Editing a nanobody against a Streptomyces STAS domain protein

The target was a STAS domain-containing protein from Streptomyces, possibly just one domain of it, with this sequence: MWLPSQLFEGVIPFTISTQYLDDTVLLMACGEIDRACEPVCDDVLASLPATLSSVVLDMQKVPFMDVTGLHFLCALHRHTTRHRIQLHTRGWRAQPRYVLDSALHLDLQGADLNIAVRAALDLL

The binder was a nanobody that started as: QVQLQESGGGLVQAGGSLRLSCVASGRGYRLKDVVWFRQAPGKERKFVAAIDDVGTSYAESVKGRFTISRDNAKNTVHLQMNSLKPEDTAVYYCHSFDRSTREEYWGKGTQVTVSS

This is the structural model for those sequences.
């Protein structure tokens, strides 16, 4: 796929690519996460087979996220838990890492989000 | 003991510039993951800019005006703030997370005041 040499004044679209390796899927997120990313996130969630053994979410190319990133993580954790799929996360950049840590220090409503963040940080 | 210290704050007129610094001391800690936050009176702390070994990121409100950088020789992270606006008035904090120990460190903050 060819990308223009001049992206719209520094705007890079958010994408999630998938790569299947046996019964594991690697989700490579790329770009900034905000509310406009919800359709991309929803499509990925809808596409995950319930028969997977594991999902790896790689955040190495995500330099920024808002609360939408927390919602995606929570939905991903809920989907994988429901189907007994193991979820692994990696490559958390400094700003998204702070967002995860902030969620742990806030008494957020919804136990699902807190559990998902703890799992992502290997705190369970 | 690792301690972070911010410096470079002060009073400046709108349109002016300031350069903040964050230094770490103690136990040979190397600044890698650094996030700048700011907190205006009566408001919640907000993200400003971040730097790690992959690159940088910025809050939308400061993109194009602020630049975060790291000087590894001096173990220092800088925040160059240009085209300052009164809404940039806040106490600025640097934060660093040590991924190996899972310890986080905060500075005490430096006041930036932008007069109109």
């Amino acid at each position: 796929m060819w990308l223009p040499s001049q992206l719209f004044e520094g705007v890079i679209p958010f994408t999630i690519s998938t790569q299947y390796l046996d019964d594991t899927v690697l989700l490579m997120a790329c770009g900034e996460i905000d509310r406009a990313c919800e359709p991309v996130c929803d499509d990925v969630l809808a596409s995950l087979p319930a028969t997977l053994s594991s999902v790896v979410l790689d955040m190495q190319k995500v330099p920024f996220m808002d609360v939408t990133g927390l919602h995606f993580l929570c939905a991903l954790h809920r989907h994988t838990t429901r189907h007994r799929i193991q979820l692994h996360t990696r490559g958390w950049r400094a700003q998204p890492r702070y967002v995860l840590d902030s969620a742990l220090h806030l008494d957020l409503q919804g136990a699902d989000l807190n559990i998902a963040v703890r799992a992502a940080l290997d705190l369970l | 003991q690792v301690q972070l210290q911010e410096s470079g704050g002060g009073l400046v007129q709108a349109g002016g510039s300031l350069r903040l610094s964050c230094v770490a001391s103690g136990r040979g800690y190397r600044l890698k993951d650094v996030v700048w936050f700011r907190q205006a009176p009566g408001k919640e702390r907000k993200f400003v800019a971040a730097i790690d070994d992959v690159g940088t990121s910025y809050a939308e409100s400061v993109k194009g005006r602020f630049t975060i950088s790291r000087d590894n020789a001096k173990n220092t992270v800088h925040l160059q703030m240009n085209s300052l606006k009164p809404e940039d008035t806040a106490v600025y904090y640097c934060h660093s997370f040590d991924r190996s120990t899972r310890e986080e460190y905060w500075g005490k903050g430096t006041q930036v005041t932008v007069s109109s």

The site combined helical residues, including Ala94, Gln95, Arg97, Tyr98 and Leu121, with loop residues such as Glu32, Pro63, Phe64 and Arg93. Numbering runs sequentially along each chain, not by an antibody scheme. All structures and binding effects here were inferred by computation, not measured. Each mutant was made from the best design so far, the incumbent, and compared with it.

The first mutant changed valine 54 to alanine and serine 57 to glutamate in the binder's CDR2. Val54 had rested on target Arg93, while Ser57 had touched target Pro63 and hydrogen-bonded to its backbone. Computed binding went down sharply. No reliable complex emerged, and neither edit could be blamed alone.

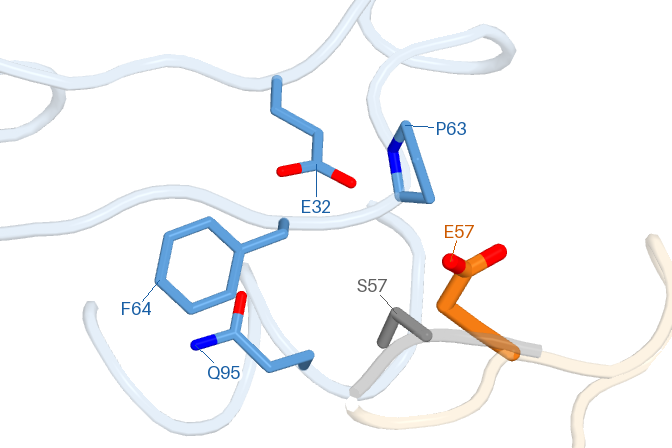
Serine 57 to glutamate near target Glu32, Pro63 and Phe64, with the old side chain gray, the new one orange and target residues blue. The close-ups each come from a single predicted structure, whose polar contacts are dashed; the text counts only contacts that most of the models share.

In CDR3, arginine 102 to tryptophan replaced a residue that touched target Leu123, hydrogen-bonded to the Leu121 backbone and lay near the like-charged Arg97. This was predicted to weaken binding greatly. The binder could not be placed with confidence, perhaps because the indole was too bulky.

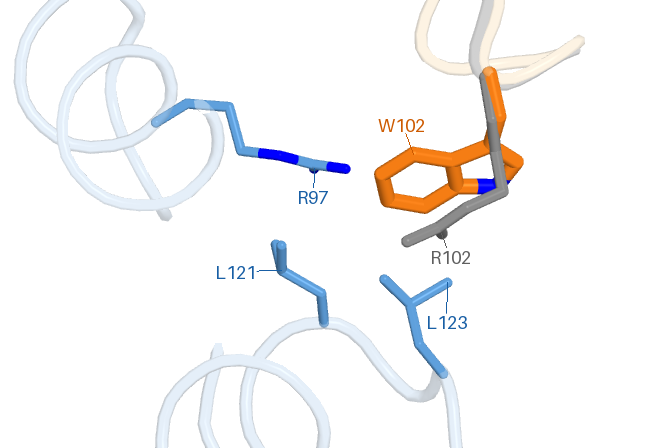
Arginine 102 to tryptophan, overlaid on the earlier pose, with target Arg97, Leu121 and Leu123.

Phenylalanine 97 to aspartate removed a CDR3 ring that lay against target Arg97. Computed binding fell steeply, leaving no trustworthy pose. The new carboxylate may have been repelled by nearby target Asp101.

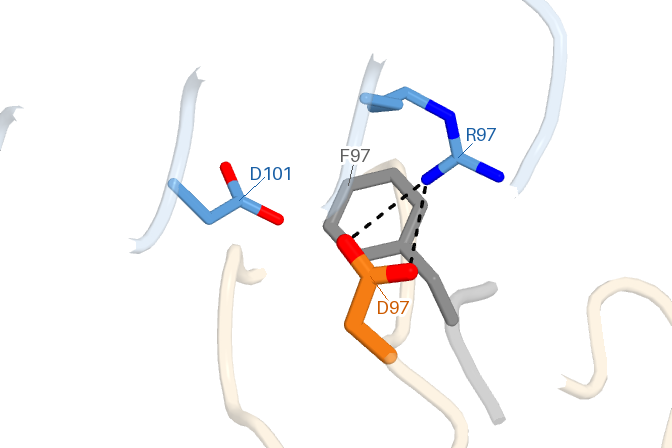
Phenylalanine 97 to aspartate, with target Arg97 and Asp101.

Arginine 99 to leucine altered a CDR3 residue that hydrogen-bonded to the backbone of target Trp92 and sat near target Arg97. Predicted binding weakened greatly, with no dependable complex. Any relief of charge repulsion apparently did not repay the loss of a long polar side chain.

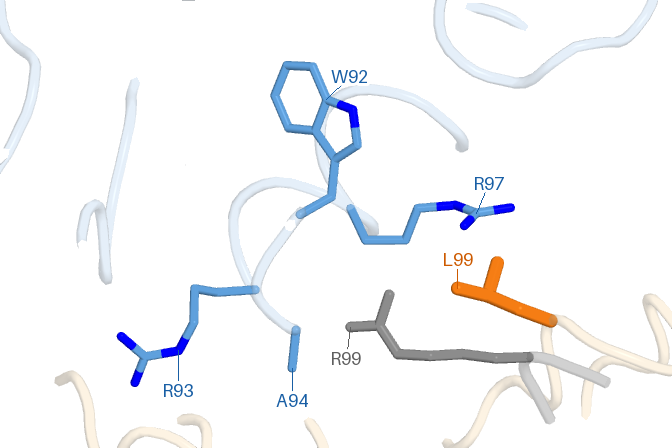
Arginine 99 to leucine, overlaid on the earlier pose, with target Trp92 and Arg97.

Serine 57 to glycine stripped away the side chain beside target Pro63. Computed binding went far down, and the pose became uncertain. Glycine may have both cost contact and loosened CDR2.

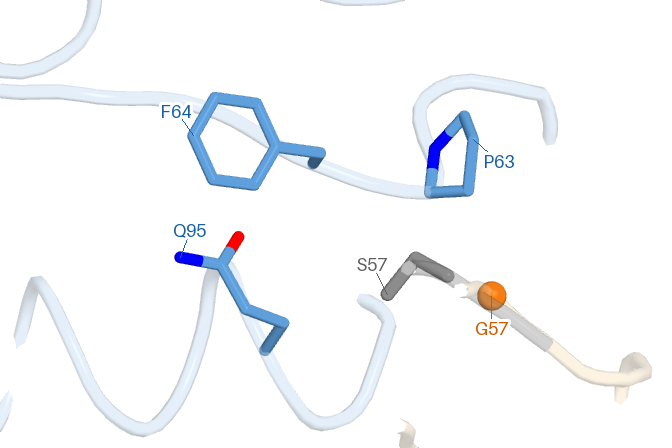
Serine 57 to glycine, with target Pro63, Phe64 and Gln95.

Serine 57 to histidine put a ring at that same contact with target Pro63. Computed binding went up, and this mutant became the incumbent. His57 still touched Pro63, without the backbone hydrogen bond, and now met and hydrogen-bonded to target Glu32, which lost its salt bridge to binder Lys63. Reaching both target residues with one polar ring probably outweighed those losses.

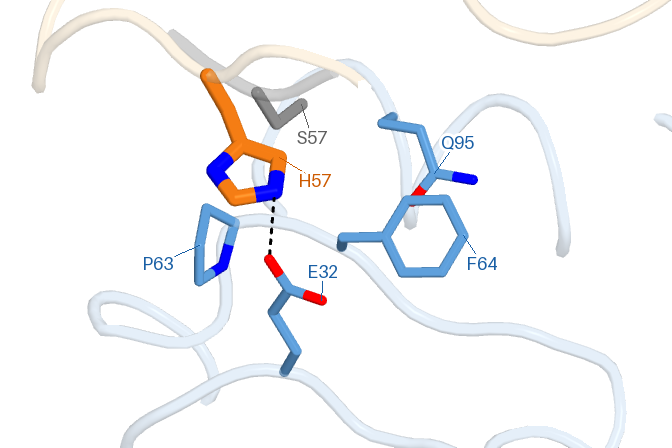
Serine 57 to histidine, with target Glu32, Pro63 and Phe64.

The next mutant combined phenylalanine 97 to serine with arginine 102 to histidine. In the incumbent, Phe97 lay against target Arg97 and Asp101, while Arg102 hydrogen-bonded to the target's Leu121 backbone, close to the positive Arg97. The pair was predicted to strengthen binding, and both edits joined His57 in the incumbent. Ser97 hydrogen-bonded to target Asp101. His102 kept the backbone bond, added one to target Arg97 and nestled against Leu121 and Leu123. Binder Arg99 traded its bond to target Trp92 for a backbone hydrogen bond with target Arg97, whose charge it no longer crowded. Less repulsion around Arg97 plausibly helped, though neither edit was tested alone.

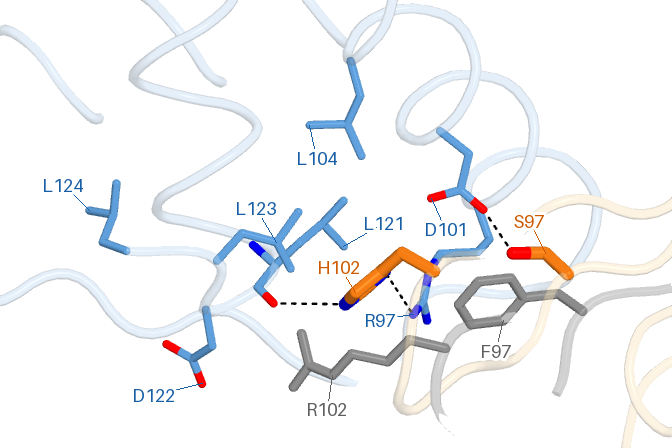
Phenylalanine 97 to serine and arginine 102 to histidine, with target Arg97, Asp101, Leu121 and Leu123.

Alanine 50 to methionine enlarged a CDR2 residue that only grazed target Ala94 and Gln95. Computed binding dropped heavily, and no convincing pose remained. There was probably too little room for a long side chain.

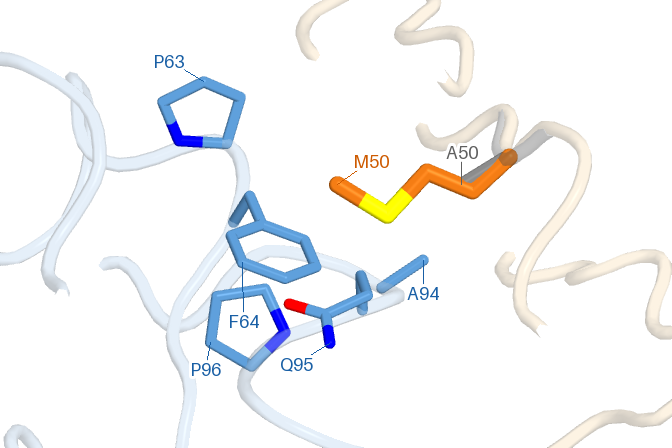
Alanine 50 to methionine, overlaid on the earlier pose, with target Ala94 and Gln95.

Valine 54 to threonine swapped a methyl for a hydroxyl where the binder leaned on target Arg93. The edit was predicted to weaken binding severely and gave no reliable complex. Since the two residues are similar in shape, this contact may have needed a nonpolar surface.

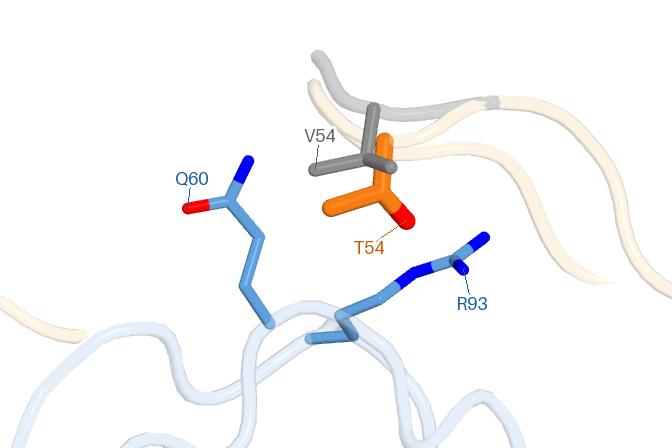
Valine 54 to threonine, overlaid on the earlier pose, with target Gln60 and Arg93.

Aspartate 52 to lysine reversed a charge in CDR2. Asp52 had sat against target Arg93 and Ala94, forming a salt bridge with the first and a hydrogen bond to the backbone of the second. Computed binding plunged, with no credible pose, probably because attraction to Arg93 became repulsion.

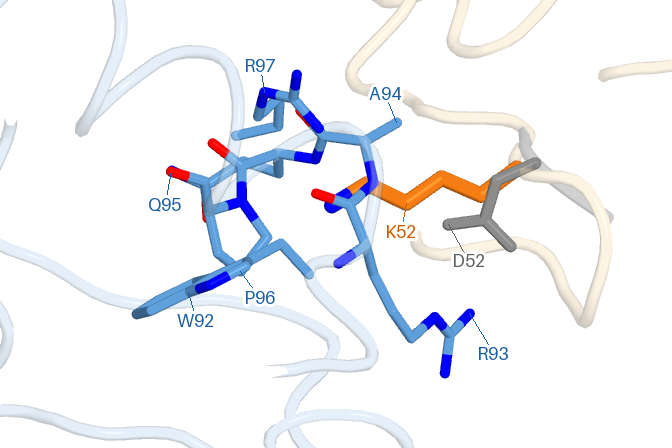
Aspartate 52 to lysine, overlaid on the earlier pose, with target Arg93 and Ala94.

Valine 35 to tyrosine came together with arginine 99 to lysine. Val35, in CDR1, had touched target Ala94, and Arg99 had made the backbone hydrogen bond with target Arg97. Predicted binding was much weaker and the placement doubtful. Tyrosine may have crowded Ala94, but the lysine could also have contributed.

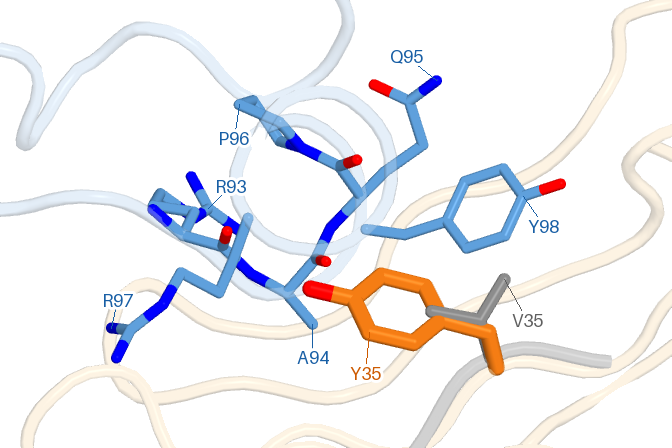
Valine 35 to tyrosine, overlaid on the earlier pose, with target Ala94, Gln95 and Tyr98.

Aspartate 52 to glutamate lengthened the acid that engaged target Arg93 and Ala94 by one methylene. Computed binding went down sharply, without a dependable complex. Charge alone seemed insufficient, and the carboxylate probably had to sit at aspartate's reach.

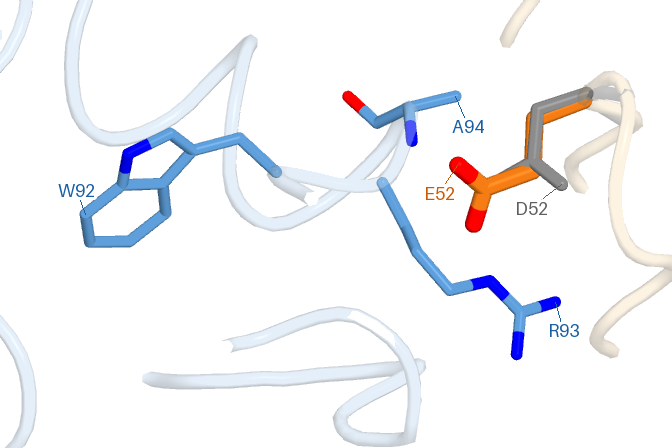
Aspartate 52 to glutamate, overlaid on the earlier pose, with target Trp92, Arg93 and Ala94.

Histidine 102 to tyrosine exchanged the ring that contacted target Arg97, Leu121 and Leu123. This was predicted to weaken binding greatly, and no clear pose was found. As with tryptophan, a larger ring may have been unable to keep the local hydrogen bonding.

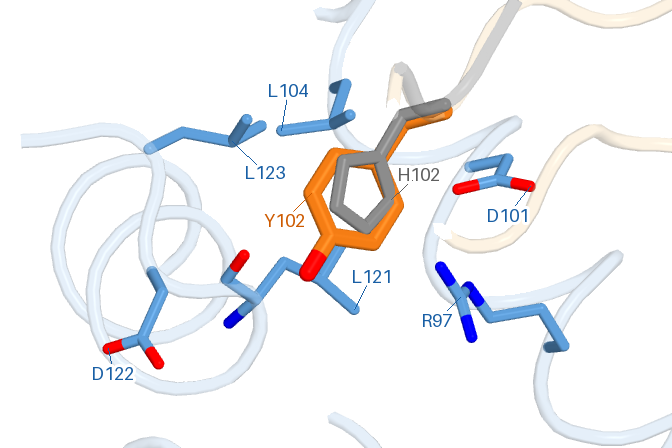
Histidine 102 to tyrosine, overlaid on the earlier pose, with target Arg97, Leu121 and Leu123.

Aspartate 52 to tyrosine and histidine 102 to valine changed both the salt-bridge partner of target Arg93 and the hydrogen-bond partner of target Arg97 and Leu121. Computed binding fell far below the incumbent's, leaving the complex unresolved. Losing either set of polar contacts might have been enough.

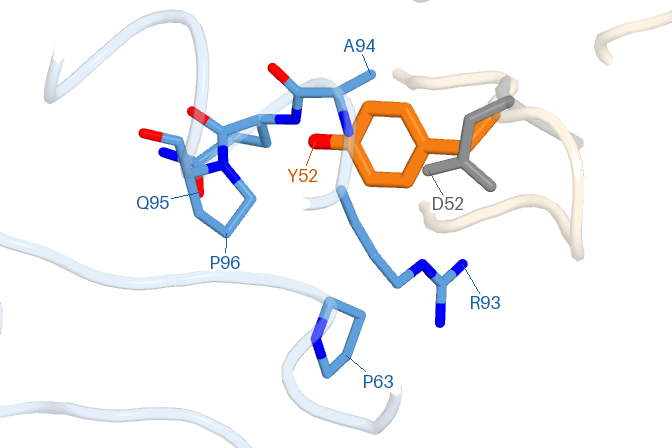
Aspartate 52 to tyrosine, overlaid on the earlier pose, with target Arg93, Ala94 and Gln95.

Another mutant paired aspartate 52 to glutamate with glycine 55 to proline. Asp52 had bridged to target Arg93, which Gly55 only brushed. Predicted binding weakened drastically, with no trustworthy placement. Glutamate had done similar harm alone, so the proline's effect remained unknown.

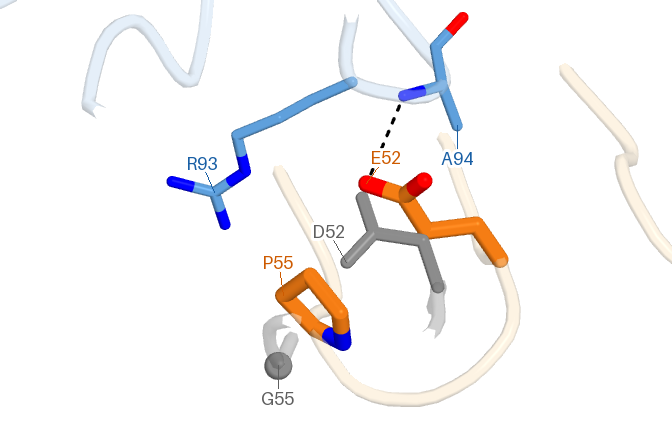
Aspartate 52 to glutamate and glycine 55 to proline, with target Arg93 and Ala94.

Histidine 95 to lysine replaced a CDR3 ring resting on target Tyr98. Computed binding went down. Lys95 still touched Tyr98 and gained a salt bridge with target Asp101, but binder His57, Ser97 and Arg99 lost their hydrogen bonds to target Glu32, Asp101 and Arg97, respectively. The new ion pair apparently did not cover that cost.

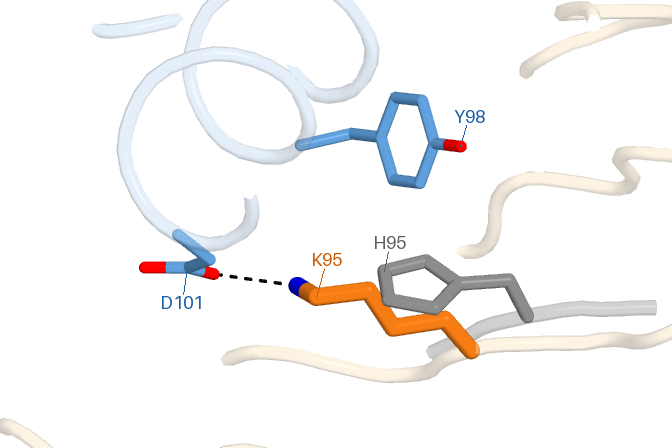
Histidine 95 to lysine, with target Tyr98 and Asp101.

Aspartate 33 to glutamine, in CDR1, was joined by glycine 55 to alanine. Asp33 had lain against target Ala94, and Gly55 had skimmed target Arg93. Computed binding dropped steeply, and no reliable pose survived. The contacts did not explain the loss or single out either edit.

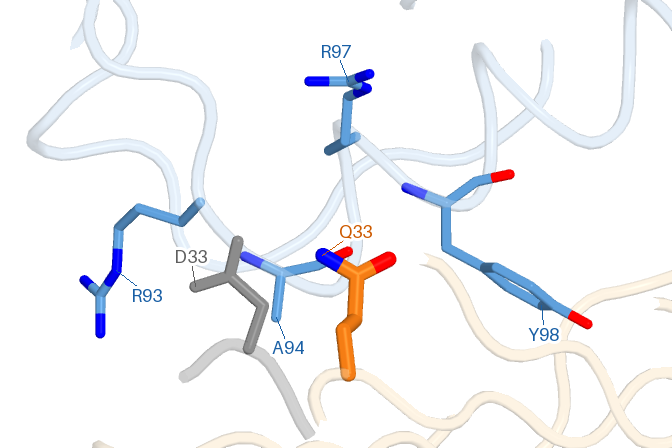
Aspartate 33 to glutamine, with target Arg93, Ala94 and Arg97.

Serine 97 to tryptophan replaced the small residue hydrogen-bonded to target Asp101. The edit was predicted to weaken binding greatly. Trp97 lay against target Arg97 and made no bond to Asp101. Binder Arg99 switched its hydrogen bonding from target Arg97 back to Trp92, and binder His102 no longer packed against target Leu121. The bulky ring probably disturbed its CDR3 neighbors.

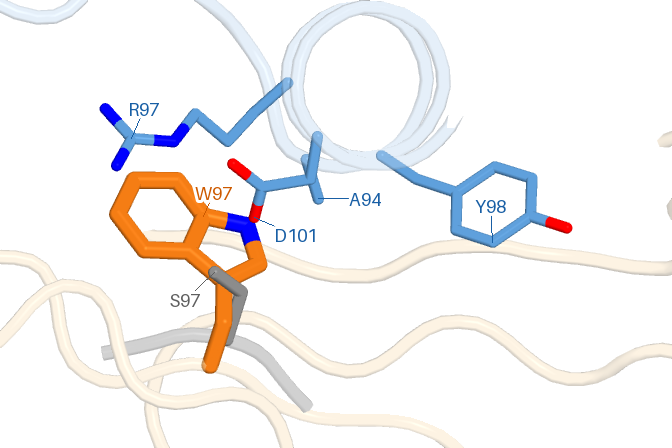
Serine 97 to tryptophan, with target Arg97, Tyr98 and Asp101.

The best design overall therefore carried serine 57 to histidine, phenylalanine 97 to serine and arginine 102 to histidine. Its computed binding was far above that of the start, and its interface was predicted with moderate confidence. Its sequence was: QVQLQESGGGLVQAGGSLRLSCVASGRGYRLKDVVWFRQAPGKERKFVAAIDDVGTHYAESVKGRFTISRDNAKNTVHLQMNSLKPEDTAVYYCHSSDRSTHEEYWGKGTQVTVSS

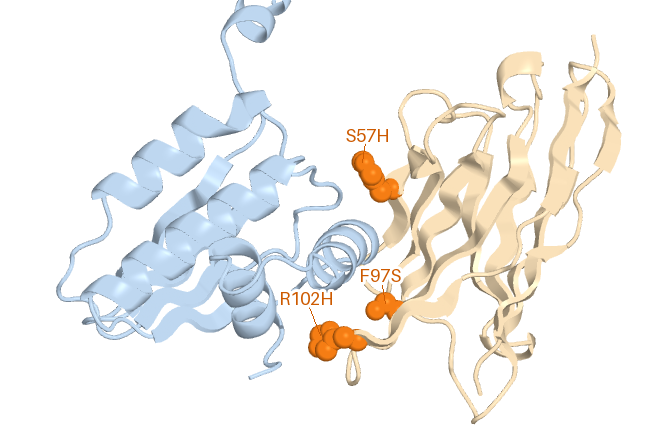
The whole final complex, with the target pale blue, the binder pale orange and the side chains that differ from the start as orange spheres.

In CDR2, the predictions favored aspartate at binder position 52 and nonpolar valine at 54 against target Arg93, with histidine at 57 spanning target Glu32, Pro63 and Phe64. In CDR3 they favored His95 against target Tyr98, arginine at 99, and the pairing of small polar Ser97 with compact His102, which hydrogen-bonded to target Asp101 and Arg97. Binder Asp33 and Val35 covered target Ala94. The framework aromatics were never edited, but Phe37 and Trp106 stayed on target Tyr98, and Phe47 on target Phe64 and Gln95. The predictions disfavored a longer or positive residue at binder position 52, added bulk at 50, lysine at 95, aspartate or tryptophan at 97, and large aromatic rings at 102.